The target is the signal recognition particle 19 kDa protein from Nitrososphaerota.

Target sequence: MLKTRSRDYKVIWPVYFERRVSRGGGRRVPSKLALDNVTVDRIVKACRELGLEYEVFEGAYPSMWWRRTGYVVVKADGVKKEELIRRIASAMKKR

Starting nanobody, numbered sequentially along the chain: QVQLVESGGGLVQAGGSLRLSCAASGFRYNVDNMYWYRQAPGKEREWVAAISLSTGNTRYADSVKGRFTISRDNAKNTVYLQMNSLKPEDTAVYYCNVVEFPDDDSAYLYWGQGTQVTVSA

Predicted structure:
């Protein structure tokens, strides 16, 4: 039996959290929640601590095609993307 | 609806070769890459290889670099994984995967059913 699966996930890029990236360049959090040297591994650790379902993929953020950081897709049951980003940023900040 | 059709798995002795295929259809939104992943019993699924659909650029996990080659048919949305110099640790279910981007914030994940690759000593 041939089956494919699709699920609605929110895309979470490391650039969203980078203090040294402008809002126009892709940062999605205020400077207070921003961090240096954000990696997929740090995002994954935060997702695990928050009990979030996630999956990791290879890729580069479009405006930073030369930096292949990867990204995380996170199942966001009833949570808006901006709130999800805030929760992940806060979890990473506490470490 | 997106469909992924995998084929080419089987039983092979160490040092042997196999070629996996994944035919994809039904995309409605942007798809940047096609991926191969594998999952051995009791282990988490791990990335193996990726190919960009727009540029043809390829990437590989360190554990398979130099032994595996991902490629695609330009006339079809079909990707291949040529696996050479197979080792017992390559034994796993191999999955084709795409991520479809309906917008800048969302993703749809599609996984094939997988194809078993078994490498005997």
């Amino acid at each position: 039996m041939l089956k494919t699966r699709s699920r609605d996930y929110k895309v979470i890029w490391p650039v969203y959290f980078e203090r040294r990236v402008s809002r126009g360049g892709g940062r999605r959090v205020p400077s207070k929640l921003a961090l240096d040297n954000v990696t997929v591994d740090r995002i994954v650790k935060a997702c695990r601590e928050l009990g979030l379902e996630y999956e990791v993929f290879e890729g580069a953020y479009p405006s930073m095609w030369w930096r292949r950081t990867g990204y995380v897709v996170v199942k966001a049951d009833g949570v808006k993307k901006e709130e999800l980003i805030r929760r992940i940023a806060s979890a990473m900040k506490k470490r | 609806q997106v469909q992924l059709v995998e084929s080419g798995g089987g039983l092979v002795q160490a040092g042997g070769s196999l070629r996996l295929s994944c035919a994809a259809s039904g995309f409605r939104y942007n798809v940047d890459n096609m991926y191969w992943y594998r999952q051995a019993p009791g282990k988490e699924r791990e990335w193996v290889a990726a190919i960009s659909l727009s540029t043809g650029n390829t990437r590989y996990a360190d554990s398979v670099k130099g032994r595996f080659t991902i490629s695609r048919d330009n006339a079809k949305n079909t990707v291949y994984l040529q696996m050479n110099s197979l080792k017992p640790e390559d034994t796993a279910v191999y999955y084709c995967n795409v991520v479809e981007f309906p917008d800048d914030d969302s993703a749809y994940l599609y996984w094939g059913q997988g194809t078993q690759v078994t490498v005997s000593a």

All structures and binding effects described here are computed predictions rather than measurements.

How do the nanobody swaps Y35T in CDR1 and F101L and S106T in CDR3 affect binding?

Prediction: The design scores about level with the start, which remains the baseline. Y35 lay against target F57 and E58 and hydrogen-bonded to the E58 backbone, whereas T35 only grazes F57. L101 loses most of the packing on target V11 and Y71, and position 106 stays peripheral. Binder Y37 and W47 also lose contacts, but gains elsewhere may compensate: binder Q3 meets target M1, binder N33 meets target F57, and binder D32 hydrogen-bonds to target Y71.

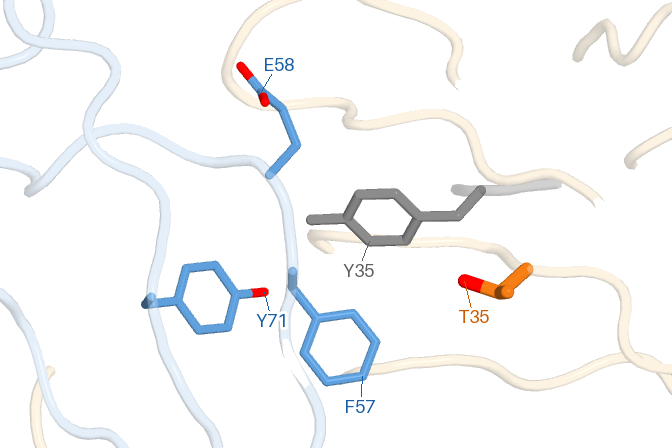
Y35T beside target F57, E58 and Y71, with the old side chain gray, the new one orange and target residues blue. Dashes in these pictures mark polar contacts in a single prediction; the text follows the consensus of the predictions, so the two can differ.

What happens when CDR3 takes D105K, A107L and Y108N?

Prediction: The effect is strongly negative, and the binder cannot be placed reliably. In the baseline, D105 forms salt bridges with target R28 and K81, so a lysine would put positive charge among positive neighbors. A107 pairs its backbone with target Y9 and sits against target V73, where leucine might be crowded. Y108 only brushed target R7. Charge reversal is a plausible cause, though it is not tested alone.

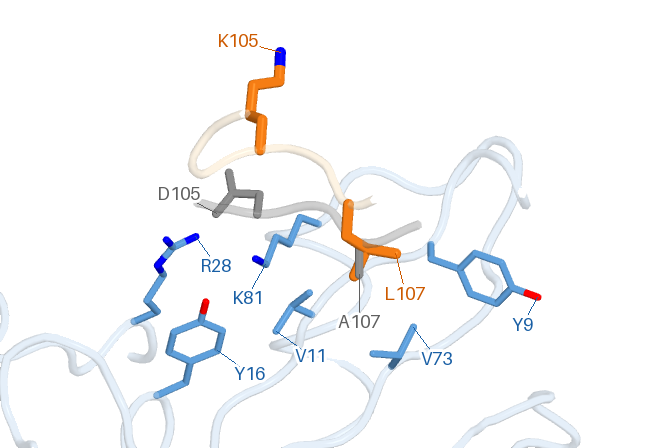
D105K and A107L with target Y9, V11, R28, V73 and K81.

How does a design with R59P in CDR2 and S106G and Y110L in CDR3 compare with the baseline?

Prediction: It scores far below, with no dependable bound structure. Proline cannot reproduce the salt bridge from R59 to target E58, and leucine lacks the aromatic face that Y110 laid against target R5. S106 had little contact to lose, but glycine could loosen the backbone between binder residues 105 and 107, which pair with a target strand.

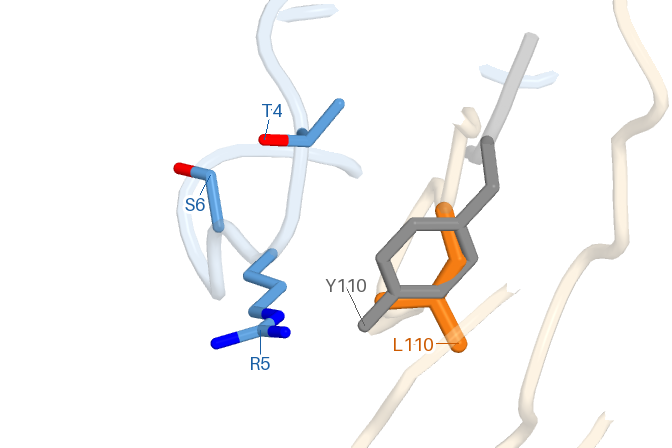
Y110L next to target T4, R5 and S6.

What is the effect of Y35S in CDR1 with D105S and L109T in CDR3?

Prediction: Binding is expected to be much weaker, and no clear binding mode emerges. Each swap puts a small hydroxyl side chain in place of a well-connected one. Y35 covered target F57 and E58, D105 complemented the charge of target R28 and K81, and L109 nestled among target Y9, E55, F57 and V73. The combined loss of charge pairing and nonpolar surface is probably too great.

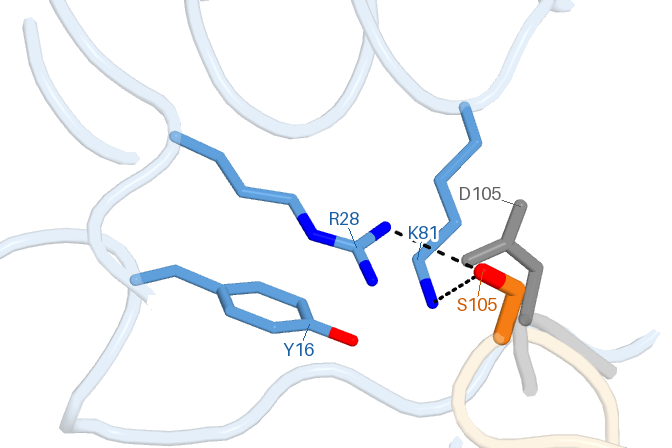
D105S among target Y16, R28 and K81.

Where do the CDR3 swaps S106R, Y108F and L109V leave the design?

Prediction: It is predicted to bind more tightly and becomes the baseline, carrying all three swaps forward. Where Y108 skimmed target R7, F108 rests against target D8. The shorter V109 keeps target Y9 and F57 while giving up E55 and V73, and R106 is as lightly engaged as the serine was. A better fit at 108 and 109 is a reasonable inference, but the contributions cannot be separated.

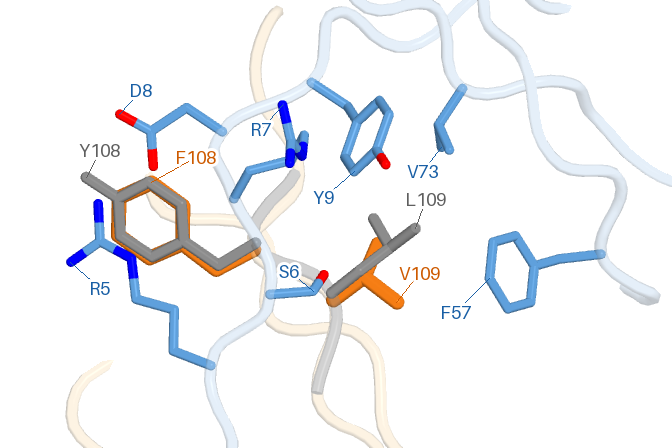
L109V and Y108F with target R7, D8, Y9, F57 and V73.

What follows from A50S in CDR2 together with D104L and R106Y in CDR3?

Prediction: These swaps are predicted to destabilize the complex greatly, leaving its geometry uncertain. The original residues made only glancing contact: A50 with target E58, D104 with target Y16 and K81, and R106 with target Y9 and V11. Such light contacts do not explain so large a loss.

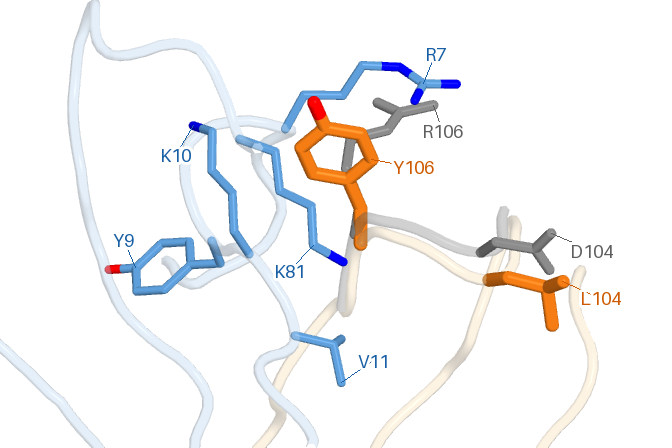
D104L and R106Y near target Y9, K10, V11 and K81.

What if D104L and R106Y are combined with P102I, also in CDR3?

Prediction: The effect is roughly neutral, and the baseline stands. The binder shifts on the target, bringing L104 against target P62 and Y106 against target R7 and K10. I102 grazes target S6, where P102 had no lasting contact. Binder V99, F101 and D105 gain contacts with target Y71, W13 and Y16, respectively, while binder V109 leaves target Y9. Removing the proline may let the loop accommodate the other swaps, although A50S is also absent here.

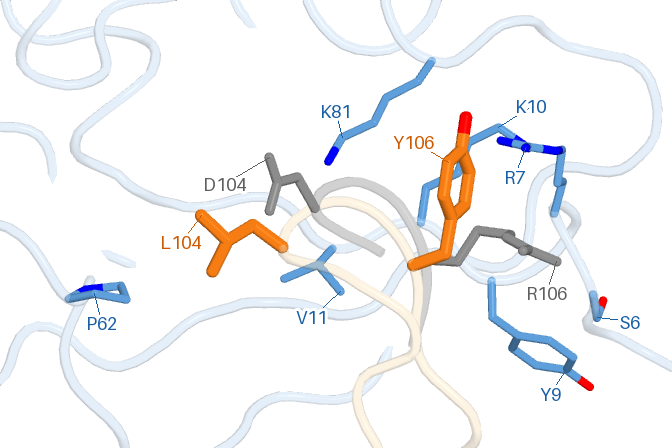
D104L and R106Y with target R7, K10, P62 and K81.

What does the CDR3 swap R106L do by itself?

Prediction: The design falls far below the baseline and has no trustworthy placement. R106 only skims target Y9 and V11, so lost contacts do not account for this. Leucine may be a poor match for a site near the charged target residues R7 and K10, or it may alter the shape of the loop.

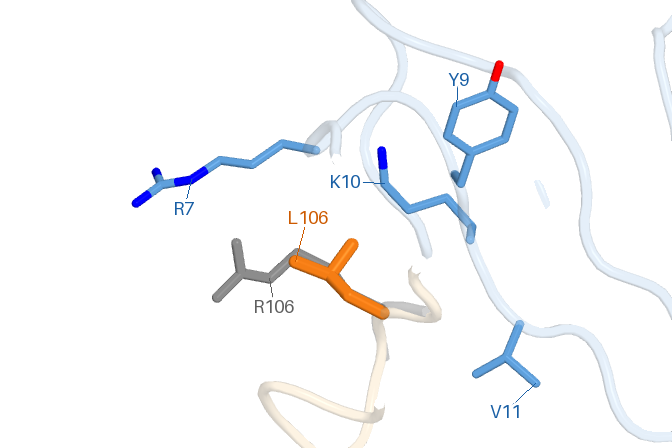
R106L alongside target R7, Y9, K10 and V11.

How does the complex respond to A107P, F108Y and V109L in CDR3?

Prediction: It is strongly destabilized, and the modelled binder finds no settled position. F108Y and V109L restore residues that the starting complex accommodated, so suspicion falls on A107P. A107 makes backbone hydrogen bonding with target Y9, and proline, with no amide hydrogen and a restricted backbone, is ill suited to such strand pairing. The reversions may add to the loss.

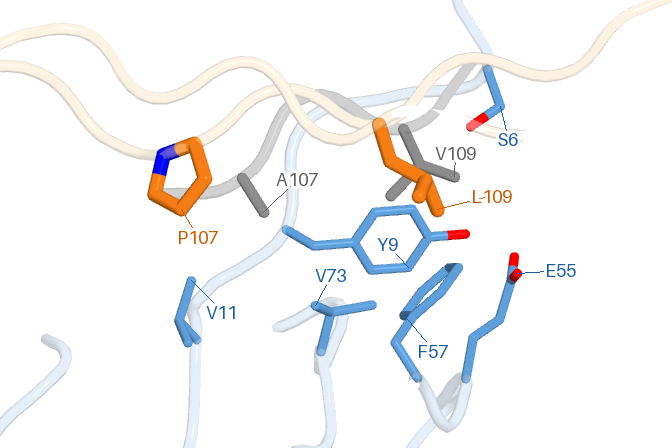
V109L and A107P laid onto the earlier design's pose, with target Y9, V11, F57 and V73.

What comes of removing a hydroxyl with Y35F and adding hydroxyls with F101Y and F108Y?

Prediction: The effect is large and negative, and the bound arrangement is unresolved. F35 cannot make the side-chain hydrogen bond from Y35 to the backbone of target E58. Y101 brings a polar group to the ring that lay on target V11 and Y71, and Y108 alters the ring beside target D8. Burying a hydroxyl without a partner can be costly, as can deleting a bonded one, and either could be at work.

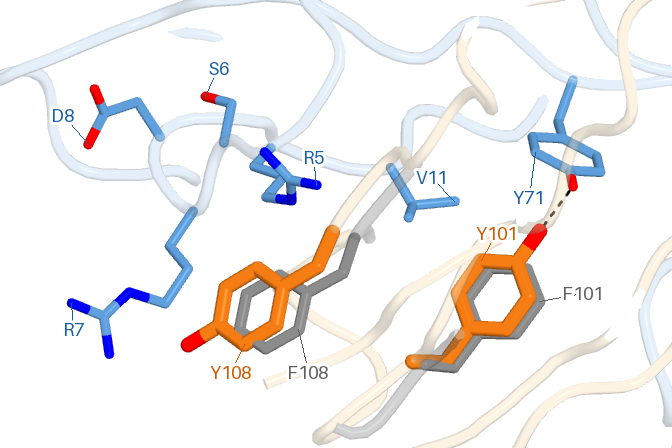
F101Y and F108Y with target R7, D8, V11 and Y71.

How does R106Y fare as the only swap?

Prediction: It is predicted to bind far more weakly, with no convincing docked structure. The faint contacts of R106 with target Y9 and V11 again offer no explanation. The same tyrosine was tolerated alongside P102I and D104L, which suggests that its effect depends on the rest of the loop.

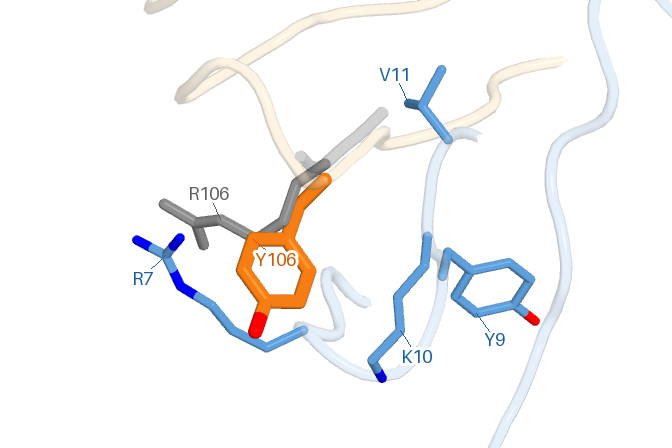
R106Y beside target R7, Y9, K10 and V11.

What is the result of enlarging CDR3 side chains through V99I, F108Y and Y110W?

Prediction: The design scores below the baseline. I99 keeps the contact with target F57 and also reaches target Y71. The ring at 108 moves from target D8 to R7, and the ring at 110 from target T4 to R5. All remain engaged, so the contacts give no clear cause, though the larger rings may sit less comfortably along this strand.

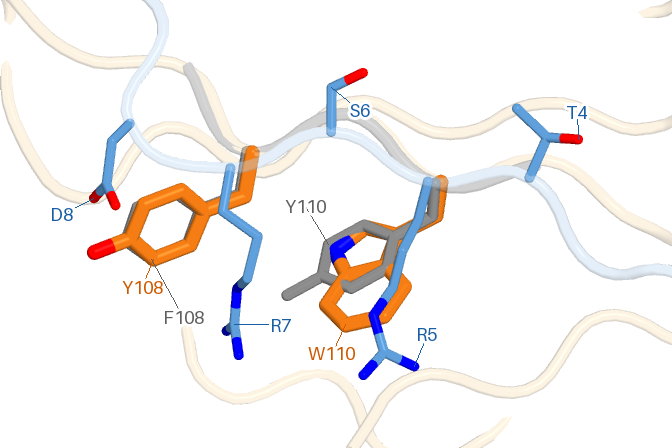
F108Y and Y110W along target T4, R5, S6, R7 and D8.

How do N97P, R106T and V109I in CDR3 change the picture?

Prediction: The effect is positive, and this design becomes the baseline. P97 presses against target F57, which N97 only brushed, and its nonpolar ring plausibly suits that aromatic surface. I109 keeps F57 and trades target Y9 for E55 and V73. T106 stays lightly engaged, but its branched side chain may favor an extended backbone. Binder Y110 gains a hydrogen bond to target R5, while binder D105 loses its backbone hydrogen bond to target K81. No swap can be credited alone.

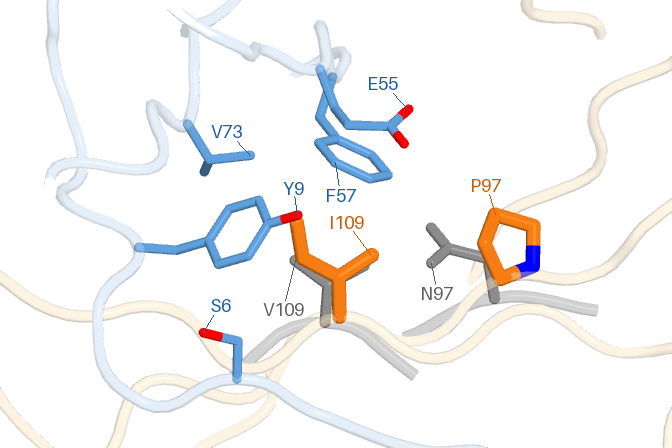
V109I and N97P with target Y9, E55, F57 and V73.

What do Y29H and Y35R in CDR1 do in company with V99P in CDR3?

Prediction: They are expected to weaken binding sharply, and the binder's position becomes indeterminate. Y29 had only a fringe contact with target R7, but Y35 bonded to the backbone of target E58 and V99 leaned on target F57. Although arginine might seem a match for E58, it cannot be assumed to reproduce the tyrosine's geometry. Proline could also distort the base of CDR3.

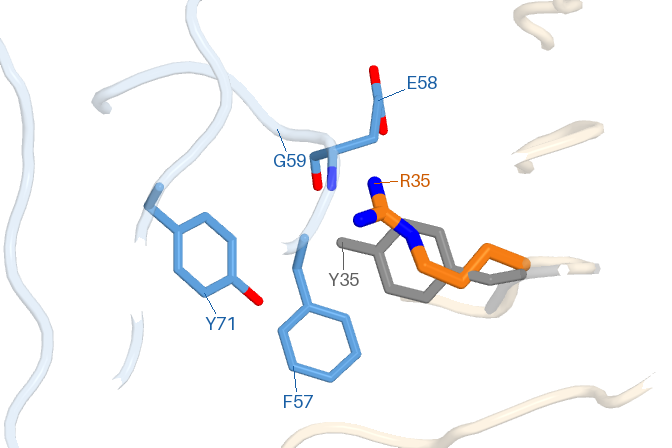
Y35R laid onto the earlier design's pose, with target F57, E58, G59 and Y71.

Where does the single CDR3 swap T106Y place the design?

Prediction: It scores below the baseline. Y106 lies against target R7 and K10, which threonine only grazed, and binder D105 regains its backbone hydrogen bond to target K81. Binder Y110 loses its hydrogen bond to target R5. More contact at 106 thus brings no predicted benefit, perhaps because the position matters mainly for loop shape.

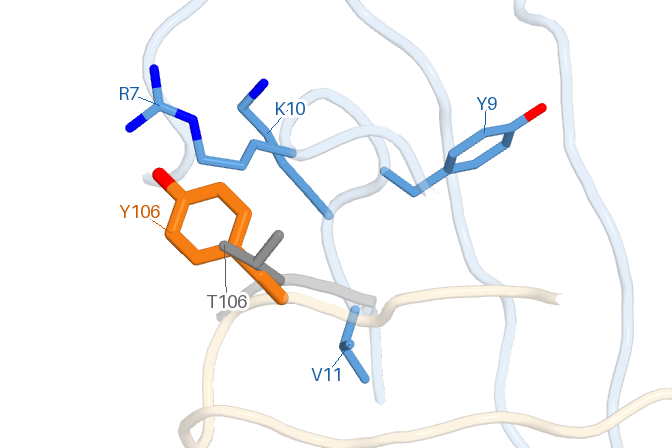
T106Y near target R7, Y9, K10 and V11.

What happens with a swap in each CDR, namely Y35P, A50N and F108L?

Prediction: The complex is predicted to be much less stable. P35 loses the tyrosine's hold on target E58, although N50 now sits closer against that residue than alanine did. F108 lay along target R5, S6 and R7 in this baseline, while L108 meets D8 instead. Binder Y110 lets go of target R5, and at target R68 a hydrogen bond from binder N33 replaces packing by binder R59. Losing the aromatic rings probably outweighs the gains.

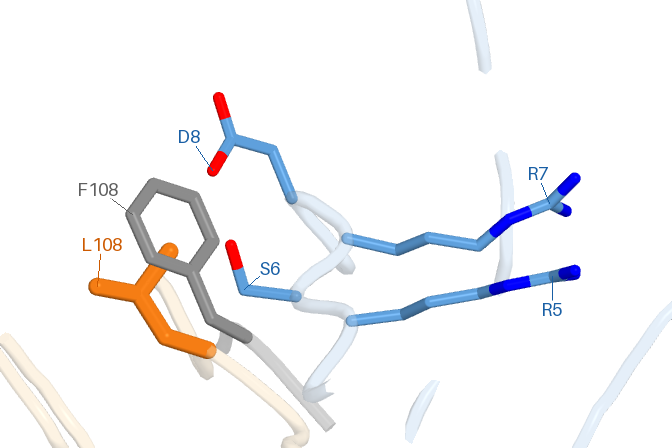
F108L with target R5, S6, R7 and D8.

What is the effect of F101L alone in CDR3?

Prediction: It is strongly negative. F101 covers target V11 and Y71, which leucine scarcely reaches, and binder Y110 loses its hydrogen bond to target R5. This hydrophobic patch appears to favor a broad, flat ring. The earlier neutral design containing F101L had other swaps and new contacts elsewhere, which may have masked the cost.

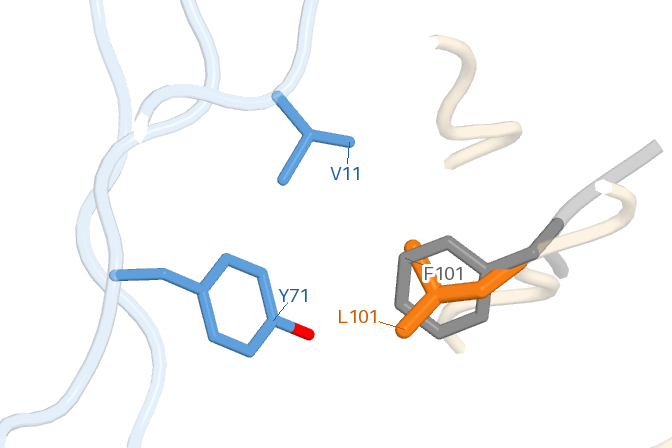
F101L facing target V11 and Y71.

How does trimming a CDR3 side chain with I109V affect the complex?

Prediction: The swap is predicted to stabilize it and is kept. I109 lay against target E55, F57 and V73, whereas V109 rests on target Y9 and F57 and pairs its backbone with target R7. Binder L4 gains packing and a backbone hydrogen bond with target T4, and binder D105 recovers its backbone bond to target K81. In exchange, binder A107 leaves target V73, and binder F108 and Y110 lose interactions with target R5. The smaller side chain may let the backbones draw closer.

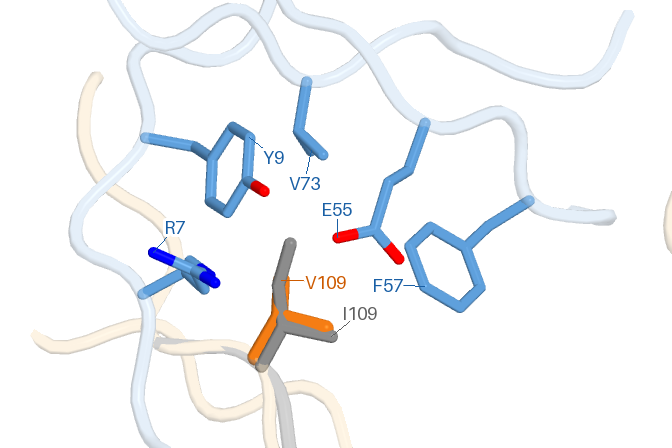
I109V with target R7, Y9, E55, F57 and V73.

The best design overall carries N97P, S106T, Y108F and L109V, and is predicted to bind far more tightly than the start.

Final sequence: QVQLVESGGGLVQAGGSLRLSCAASGFRYNVDNMYWYRQAPGKEREWVAAISLSTGNTRYADSVKGRFTISRDNAKNTVYLQMNSLKPEDTAVYYCPVVEFPDDDTAFVYWGQGTQVTVSA

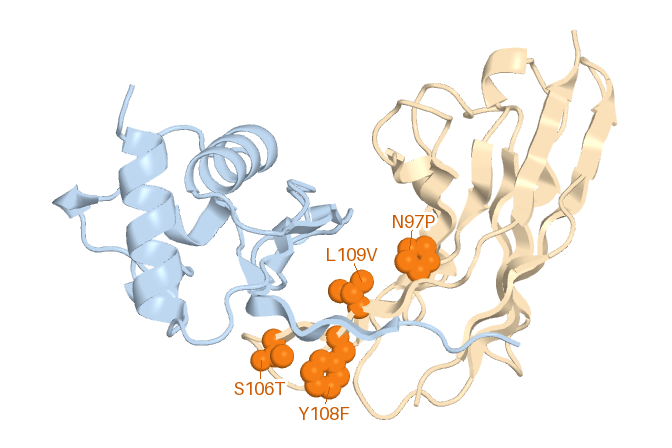
The whole final complex, with the target pale blue, the binder pale orange and side chains that differ from the start as orange spheres.

The predictions favor a CDR3 that runs along the target's strand, with binder residues 105, 107 and 109 pairing backbones with target V11, Y9 and R7. They favor aspartate at 105 to meet target R28 and K81, a small alanine at 107, and valine over isoleucine at 109. Between these, the best design has threonine at 106 and phenylalanine at 108, though both arrived with other swaps.

Around that strand, the modelled interface relies on binder F101 covering target V11 and Y71, and on nonpolar surfaces from binder Y37, P97, V99, V109 and W111 surrounding target F57. Target E58 is held through its backbone by binder Y35 and Y37 and through its charge by binder R59. Framework E44 and R45 add salt bridges to target R48 and E55.

Single swaps argue against leucine at 101 and leucine or tyrosine at 106. Combined swaps suggest, less directly, avoiding proline at 35, 59, 99 or 107, loss of the negative charge at 105, and replacement of Y35 without compensating contacts. Overall, the predictions favor side chains that preserve backbone pairing and aromatic packing over those that simply add bulk.